# Designing a three-helix minibinder against a CopZ zinc-binding domain protein

Target, a CopZ zinc-binding domain-containing protein from Alicyclobacillaceae: MSDCCSSTDTNGALASDASCSIEVNDVVTKEDVDPVVCPSCEQSGTSIGLITVKSMLQPNALAELDPKQEFRFCASPSCEIVYFGTKGQHFRLKNLRRAVFQKSQDEQVEVCYCFGWNRIRIKTELEEDGQSTAVSSISAHIKAGRCACEINNPQGSCCLGNVAKVVKEVRESLYG

Starting minibinder, 63 residues: YKKYEEEYYYVYFQEYFYKYFEKLKNLSVEEFVKFLEKIEKIFEKYDDNYKFNKIKILWLKRI

Predicted starting complex, target first:
């Protein structure tokens, strides 16, 4: 169904299939009438698939999940809420089975969960080799169909942008 | 007795999961998640999380 880093969800092909089903009543029912924002930080977040939420929740939180709503992912660094839904259900960091990269300063937390990249691993490569293989290695794995970001990454989408940013940040910290 | 038991179960993993699907549907959410974690660890031992991920996706869609 969804590829981690080559999904059309991350491309500019916004809702193109929705426009193909243009019946006036159907289009009206698909519009965001009441935008949902994070109940703590009030940011709109990004749409997140239910399968990602199911995969990330600890068993006790998963047992309480109401699957008949749409969830959004809150990436705000200082916000404790990770997922918030259209019916007001929300889940905090303590409800997840793994750390969320956007909300942690721990260098051991993965920026790429599928293939085990974190700041420490990137830093080690930069110190030892002057360059990092993280982006090229992850890209090769994605090309080979090995990525499952929708169940492995709390953000539910491709990590390559995050990884590239981390490589730049770590290089600046070391050299500059 | 089975000489290469882990390799045998790893090779037939998909057939075992589908065979027991109705039994797995009777588990609580907590029991089901614990079962998935046990199987995930087996696939990690064989360095094949990719195959397990595909099956996990199918099961998560059903719950």
């Amino acid at each position: 169904m969804s590829d981690c880093c080559s999904s059309t969800d991350t491309n500019g092909a916004l809702a193109s299939d929705a426009s193909c089903s243009i019946e006036v009543n159907d289009v009206v029912t698909k519009e965001d009438v009441d935008p949902v924002v994070c109940p703590s930080c009030e940011q709109s977040g990004t749409s997140i698939g239910l399968i990602t939420v199911k995969s990330m929740l600890q068993p006790n939180a998963l047992a309480e999940l109401d699957p008949k709503q749409e969830f959004r992912f809150c990436a705000s660094p200082s916000c404790e809420i990770v997922y918030f839904g259209t019916k007001g259900q929300h889940f905090r960091l303590k409800n997840l089975r793994r750390a969320v990269f956007q909300k942690s300063q721990d260098e051991q937390v993965e920026v790429c969960y599928c293939f085990g990249w974190n700041r420490i691993r990137i830093k080690t490569e930069l110190e030892e080799d002057g360059q990092s293989t993280a982006v090229s290695s992850i890209s090769a794995h994605i090309k080979a169909g090995r990525c499952a970001c929708e169940i492995n990454n709390p953000q539910g989408s491709c990590c390559l942008g995050n990884v590239a940013k981390v490589v730049k940040e770590v290089r600046e910290s070391l050299y500059g | 007795y089975k000489k290469y038991e882990e390799e045998y179960y790893y090779v037939y993993f998909q057939e075992y999961f589908y065979k027991y699907f109705e039994k797995l549907k009777n588990l609580s959410v907590e029991e089901f998640v614990k079962f998935l974690e046990k199987i995930e660890k087996i696939f990690e031992k064989y360095d094949d999380n990719y195959k397990f991920n595909k099956i996990k996706i199918l099961w998560l869609k059903r719950i």

The part of the target to keep in mind has two kinds of surface. Its helices supply Ile51, Lys54, Ser55, Pro59, Asn60, Leu62 and Ala63, a mostly greasy patch with one positive charge. Its loops supply Arg97, Arg98, Cys114, Arg146, Ala148, Glu150, Ile151 and Asn152, where three arginines sit near a single acid and a few small or hydrophobic residues.

Nothing here was tested at the bench: the structures and every verdict on binding come out of computer models. The starting design has no binding pose that the model trusts, so its contacts can't be read. Each design below is compared with the parent, meaning the best design up to that point.

## 1. Valine 29 to phenylalanine, lysine 56 to asparagine

The first replacement enlarges a hydrophobic side chain on the binder's helix 2. The second removes a positive charge from helix 3. What Val29 and Lys56 touch in the parent is unknown, because its pose isn't reliable.

This design scores below the parent, so both replacements are dropped. Its own pose is no more trustworthy, so the contacts can't explain the drop or say which replacement matters more.

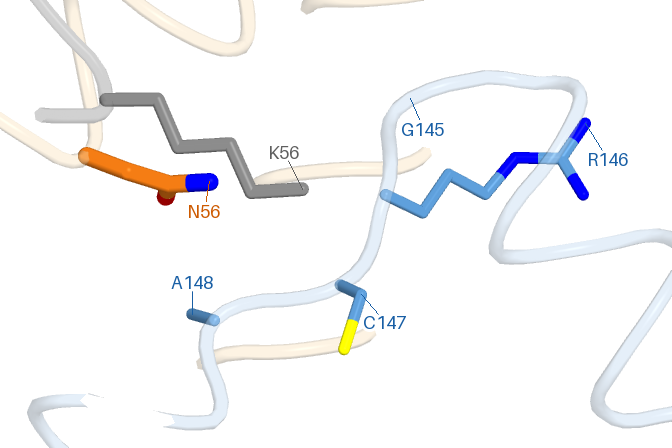
Lysine 56 to asparagine, with the old side chain in gray, the new one in orange and target residues Gly145, Arg146, Cys147 and Ala148 in blue; the old binder is laid onto the new pose. Throughout, dashed lines are the polar contacts of just the one model drawn; some don't hold up in repeat predictions, and the text doesn't count them.

## 2. Tyrosine 50 to glutamine

Tyr50 is on the binder's helix 3. The replacement trades a large aromatic ring for a slimmer, polar, uncharged side chain. Again, the parent gives no dependable contacts for the old residue.

The replacement is predicted to be harmless: the score hardly moves. The parent stays as it was, with Tyr50. There is still no trusted pose, so all this shows is that the model doesn't need the tyrosine ring in this context.

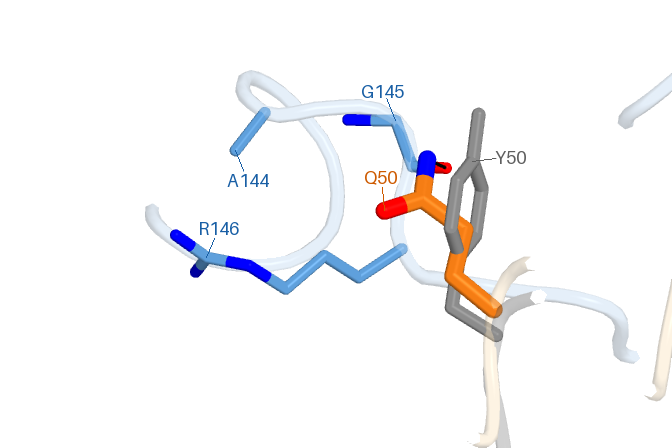
Tyrosine 50 to glutamine, drawn with target residues Ala144, Gly145 and Arg146.

## 3. Lysine 56 to glycine, isoleucine 57 to tyrosine, leucine 60 to alanine

All three positions are on the binder's helix 3. Position 56 loses its whole side chain, 57 goes from aliphatic to aromatic, and 60 shrinks but stays nonpolar. The parent's contacts at all three remain unknown.

Together they are predicted to be harmful, and the parent is kept. The new design has no reliable pose either. Lost hydrophobic bulk at 60 may contribute, but with three changes at once that is only a guess.

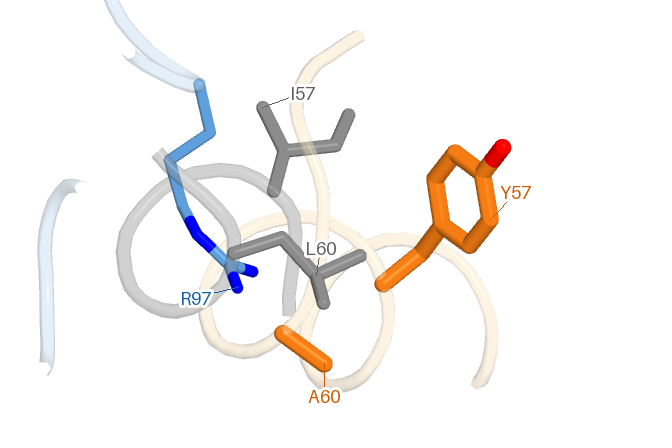
Leucine 60 to alanine and isoleucine 57 to tyrosine near the target's Arg97, with the old binder laid onto the new pose.

## 4. Lysine 56 to glutamate, isoleucine 63 to leucine

Position 56 on helix 3 switches from positive to negative. Ile63, in the loop at the binder's C-terminal end, becomes leucine, a residue of the same size and greasiness. Neither old side chain has a contact that can be trusted.

The pair scores below the parent and isn't carried forward. The charge reversal is the bigger chemical change and so the likelier cause, but no dependable contact backs that up.

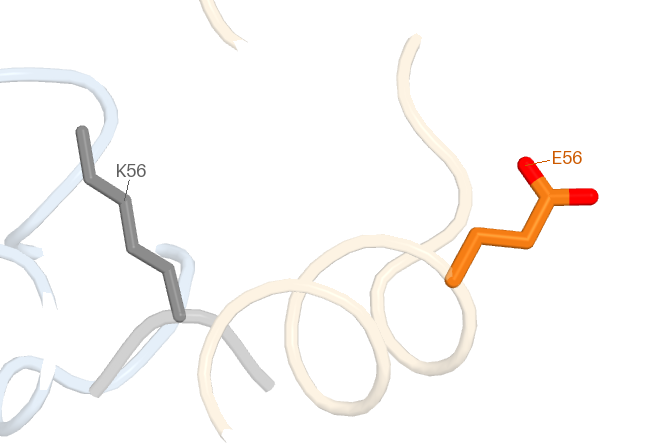
Lysine 56 to glutamate, with the old binder laid onto the new pose; no target residue is close enough to be drawn.

## 5. Glutamate 30 to lysine, isoleucine 57 to phenylalanine

Glu30 on the binder's helix 2 has its charge reversed, while Ile57 on helix 3 gains an aromatic ring. The parent still offers no firm contacts for either.

The model marks this combination down too, and the parent stands. With the pose still uncertain, the fall can't be divided between the new charge at 30 and the new ring at 57.

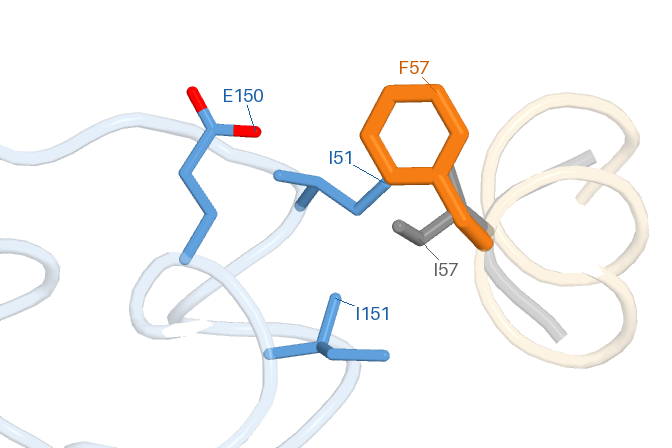
Isoleucine 57 to phenylalanine, drawn with target residues Ile51, Glu150 and Ile151.

## 6. Lysine 56 to phenylalanine, leucine 60 to asparagine, lysine 61 to arginine

This design changes three helix 3 residues of the binder. Position 56 swaps charge for an aromatic ring, 60 swaps a greasy side chain for a polar one, and 61 keeps its positive charge. Their contacts in the parent are unknown.

The set is predicted to be harmful and is left behind. Arginine for lysine is the mildest of the three changes, so the other two are the more likely culprits, though no trusted contact confirms it.

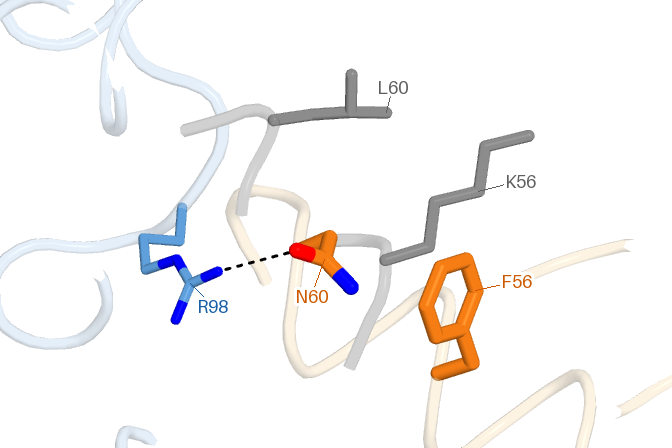
Leucine 60 to asparagine and lysine 56 to phenylalanine near the target's Arg98, with the old binder laid onto the new pose.

## 7. Glutamate 30 to serine

Here Glu30 on the binder's helix 2 is replaced alone. Serine is smaller and carries no charge. The parent's contacts at this position can't be read.

The score stays level with the parent's, so the replacement looks harmless, and Glu30 is retained. Without a dependable pose, it is fair to say only that the negative charge at 30 doesn't seem essential in this context.

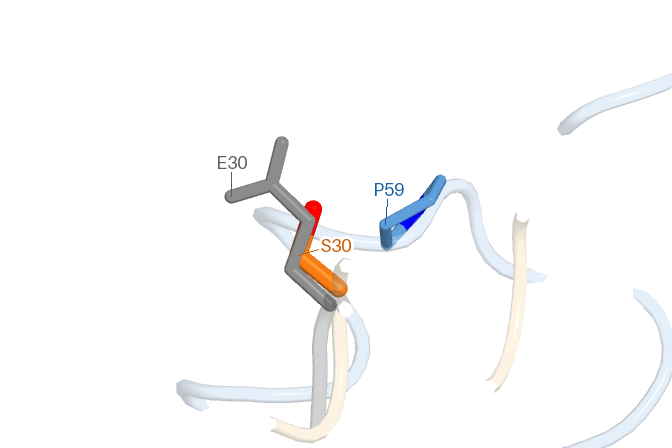
Glutamate 30 to serine, drawn with the target's Pro59.

## 8. Lysine 34 to leucine, asparagine 53 to tryptophan

Lys34 on the binder's helix 2 gives up its charge for a greasy side chain. Asn53 on helix 3 gives up a small polar group for the largest aromatic one. Neither old residue has a readable contact.

This design scores above the parent and becomes the new parent, with Leu34 and Trp53. It also has a pose the model trusts. In it, Trp53 packs against the target's Cys114, Ala148, Ile151 and Asn152, while Leu34 has no lasting contact. The broad ring probably suits this mixed loop surface, but the two replacements were never separated.

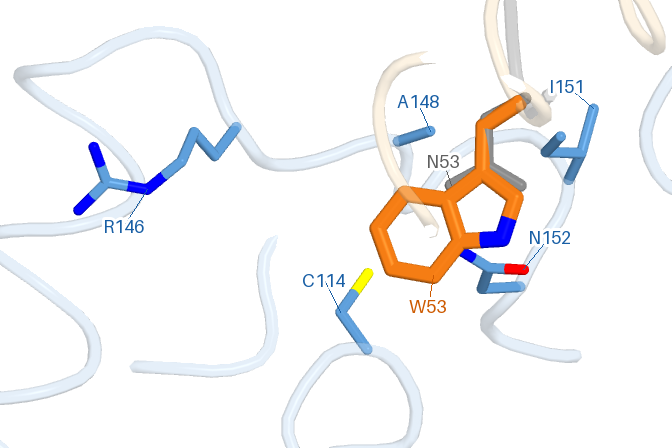
Asparagine 53 to tryptophan, drawn with target residues Cys114, Arg146, Ala148, Ile151 and Asn152.

## 9. Tyrosine 4 to phenylalanine, valine 33 to glycine, tyrosine 50 to alanine

In the parent, Tyr4 on the binder's helix 1 has no steady contact with the target. Val33 on helix 2 packs on the target's Pro59, and Tyr50 on helix 3 packs on Arg146.

The trio is predicted to be helpful, and all three replacements are carried forward. Phe4 still touches nothing steadily, Gly33 only grazes Pro59, and Ala50 keeps its place against Arg146. Elsewhere, the binder's Glu37 now packs on Pro59, Glu40 forms a salt bridge with Arg97, and Ile63 packs on Lys54. Smaller side chains at 33 and 50 may let the binder settle into these contacts, but no single replacement can claim the gain.

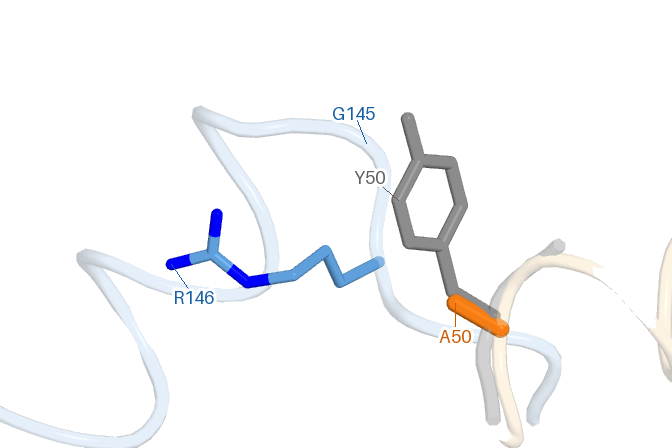
Tyrosine 50 to alanine, drawn with target residues Gly145 and Arg146.

## 10. Tyrosine 1 to asparagine, alanine 50 to glutamine

Tyr1, in the loop at the binder's N-terminal end, has no steady contact. Ala50 packs on the target's Arg146.

The score rises above the parent's, and Asn1 and Gln50 both stay. Asn1 is as idle as the tyrosine was. Gln50 still packs on Arg146, and the binder's Lys56 now packs on the target's Ser55. A longer, polar side chain is a reasonable partner for an arginine, which may be part of the gain, but the two changes arrived together.

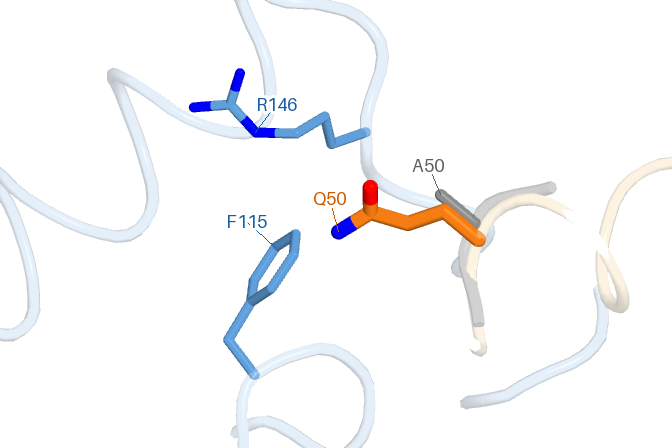
Alanine 50 to glutamine, drawn with target residues Phe115 and Arg146.

## 11. Leucine 34 to isoleucine, glutamate 40 to glutamine, lysine 56 to serine

In the parent, Leu34 packs on the target's Pro59, and Glu40, also on helix 2, forms salt bridges with Arg97 and Arg98. Lys56 on helix 3 hydrogen-bonds to Ser55 and packs on Ser55 and Ile151, although it also lies near the like charge of Arg97.

This design scores far below the parent, which stays in place. The trusted pose is gone, so no new contacts can be read. Glutamine has no charge with which to hold the arginines, a likely part of the loss, but the three replacements can't be separated.

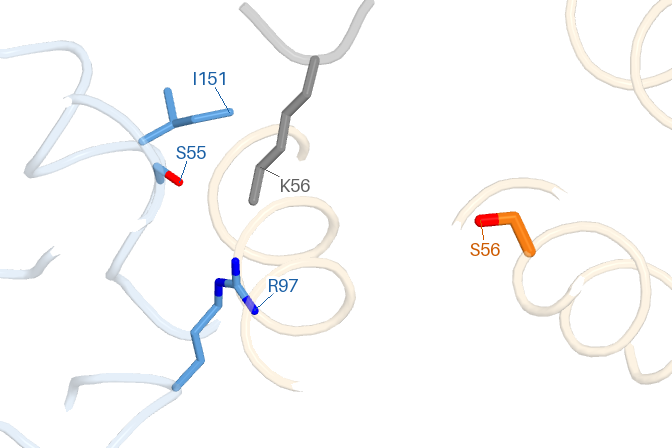
Lysine 56 to serine, drawn with target residues Ser55, Arg97 and Ile151; the variant is laid onto the earlier design's pose.

## 12. Valine 29 to isoleucine

Val29 on the binder's helix 2 packs on the target's Leu62 and Ala63. Isoleucine adds a little bulk of the same greasy kind.

The replacement is predicted to be harmless, about level with the parent, and valine is kept. Ile29 packs on the same two residues, as expected from such similar chemistry. The binder's Trp59 also picks up a contact with Leu62, without a visible benefit to the score.

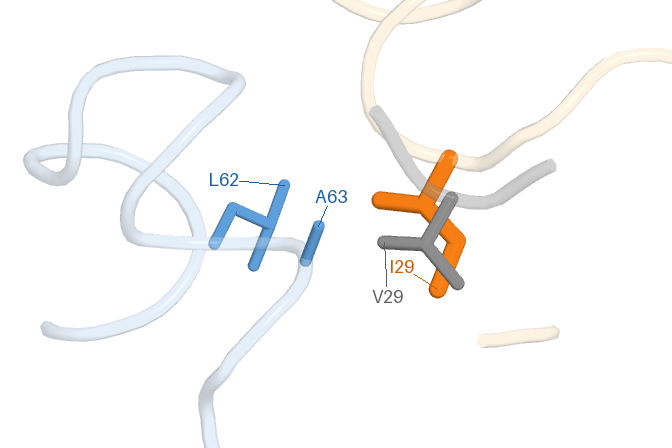
Valine 29 to isoleucine, drawn with target residues Leu62 and Ala63.

## 13. Tryptophan 53 to tyrosine, isoleucine 57 to tryptophan

Both residues are on the binder's helix 3. Trp53 packs on the target's Cys114, Ala148, Ile151 and Asn152. Ile57 packs on Ile51 and Ile151.

The pair scores below the parent and is dropped. Tyr53 keeps Ala148 and Asn152 but loses Cys114 and Ile151. Trp57 holds both isoleucines and adds a hydrogen bond to Glu150, and the binder's Gln50 gains one to the backbone of Arg146. The smaller ring's reduced coverage at 53 may outweigh those gains.

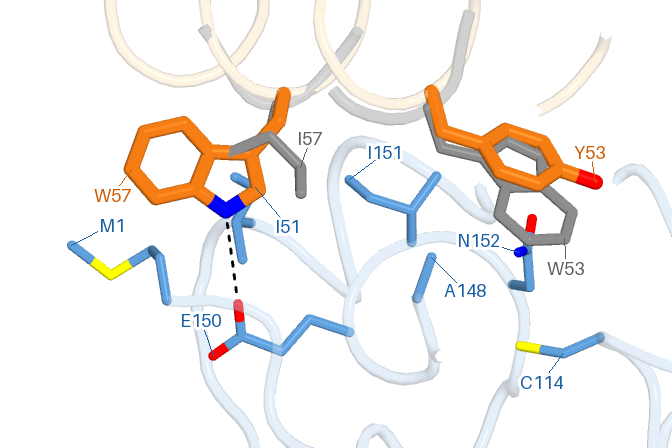
Tryptophan 53 to tyrosine and isoleucine 57 to tryptophan, drawn with target residues including Ile51, Cys114, Ala148, Glu150, Ile151 and Asn152.

## 14. Isoleucine 57 to lysine, tryptophan 59 to phenylalanine

Ile57 again starts out packed on the target's Ile51 and Ile151. Trp59, also on helix 3, has no steady contact in the parent.

The result is neutral, and the parent keeps Ile57 and Trp59. Lys57 still packs on both isoleucines, adds Glu150 and forms a salt bridge with it. Phe59 touches nothing steadily. The contacts alone don't explain why an added salt bridge leaves the score unchanged.

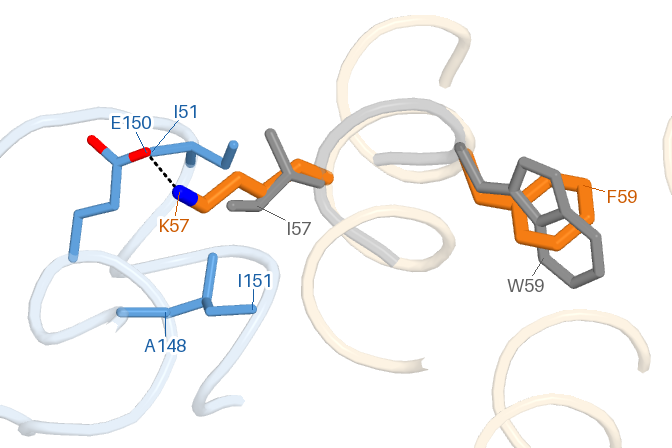
Isoleucine 57 to lysine and tryptophan 59 to phenylalanine, drawn with target residues Ile51, Ala148, Glu150 and Ile151.

## 15. Leucine 34 to tyrosine, glutamine 50 to asparagine, isoleucine 63 to threonine

Leu34 packs on the target's Pro59, and Gln50 packs on Arg146. Ile63, in the C-terminal loop, makes only light contact with Lys54 and Leu62.

Together these are predicted to be harmful, and none is kept. Yet Tyr34 still packs on Pro59, Asn50 still packs on Arg146, and the backbone at Thr63 hydrogen-bonds to Lys54. The listed contacts don't account for the drop.

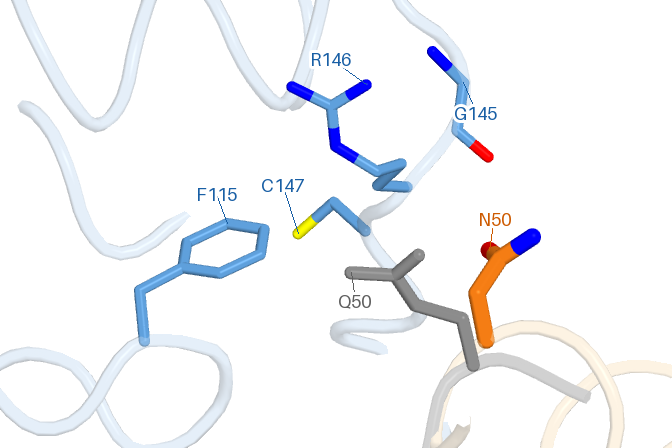
Glutamine 50 to asparagine, drawn with target residues Phe115, Gly145, Arg146 and Cys147.

## 16. Glutamate 30 to alanine, leucine 34 to arginine, leucine 60 to asparagine

On the binder's helix 2, Glu30 packs on the target's Pro59 and Asn60, and Leu34 packs on Pro59. On helix 3, Leu60 packs on Ile51, Lys54 and Ser55, and its backbone hydrogen-bonds to Lys54.

The score falls far below the parent's, and the parent is unchanged. No reliable pose survives to show new contacts. Turning two greasy contact residues polar or charged probably hurts on this hydrophobic patch, though their separate shares are unknown.

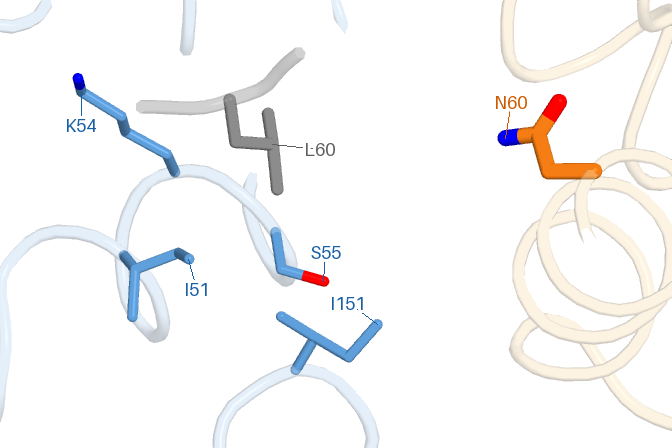
Leucine 60 to asparagine, drawn with target residues Ile51, Lys54, Ser55 and Ile151; the variant is laid onto the earlier design's pose.

## 17. Isoleucine 57 to lysine

This replacement has appeared before, paired with a change at 59. Now it stands alone, with Trp59 intact. Ile57 packs on the target's Ile51 and Ile151.

Alone, it is predicted to be helpful: the design scores above the parent and replaces it. Lys57 packs on Ile51, Glu150 and Ile151 and forms a salt bridge with Glu150. The binder's Trp59 gains contact with Leu62, while Lys56 loses Ile151. The likely reason is that lysine's opposite charge suits Glu150 while its carbon chain still covers the isoleucines.

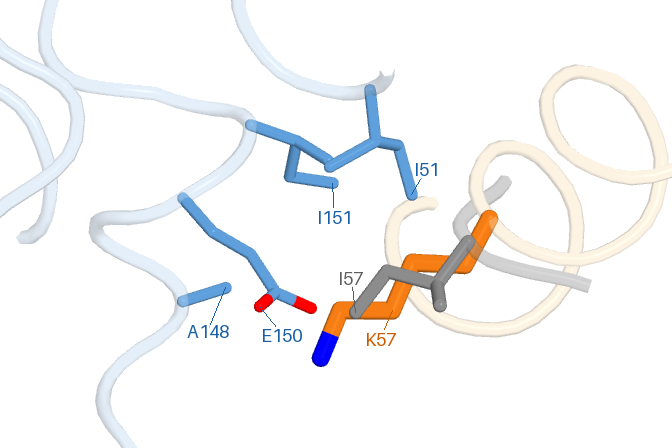
Isoleucine 57 to lysine, drawn with target residues Ile51, Ala148, Glu150 and Ile151.

## The final design

The design from trial 17 is the best of the run, and its score is far above the starting design's. It differs from the start at seven positions: Asn1, Phe4, Gly33, Leu34, Gln50, Trp53 and Lys57. The model is confident in its interface.

Final design: NKKFEEEYYYVYFQEYFYKYFEKLKNLSVEEFGLFLEKIEKIFEKYDDNQKFWKIKKLWLKRI

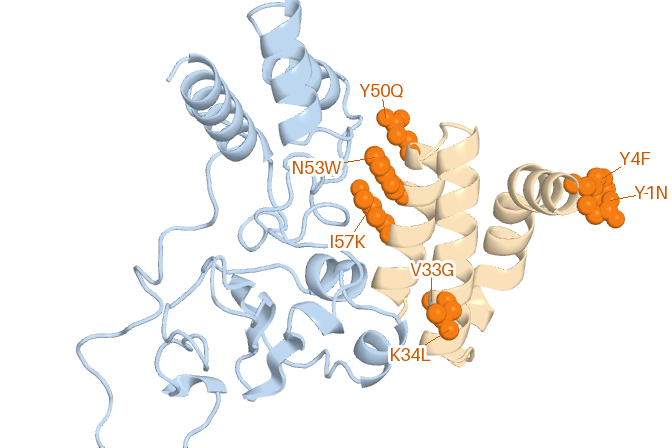
The whole final complex, with the target in pale blue, the binder in pale orange and the side chains that differ from the start as orange spheres.

## What this target wants from a binder

The predictions favor two helices that divide the work. Helix 2 covers the target's Pro59 and Leu62 region and reaches Arg97. Helix 3 runs from Arg146 and the nearby loops to Ile51 and Lys54.

On helix 3, position 53 favors a large aromatic side chain. Tryptophan arrived in a design that rose, and tyrosine in one that fell, each time with a partner change. Position 57 gives the clearest lesson: lysine helps when changed alone, pairing with the target's Glu150 while still covering its isoleucines. The same lysine was only neutral alongside phenylalanine 59, which hints that Trp59 is worth keeping. Position 60 favors leucine, since every design that shrank it or made it polar scored lower, always with other changes present. Glutamine suits position 50, beside Arg146, though tyrosine and alanine also pack there.

On helix 2, a small greasy residue at 29 and leucine at 34 fit the hydrophobic patch. Valine and isoleucine are interchangeable at 29. The evidence for leucine at 34 comes only from combined changes. Glutamate at 40 gives Arg97 an opposite charge, and its one replacement, by glutamine, was in a design that collapsed.

Some things look best avoided: polar or charged side chains facing Pro59 and Ile51, and loss of the acid near Arg97. Lys56 is better left alone as well. It sits near a like charge, yet all five designs that replaced it scored lower, though never with that change alone.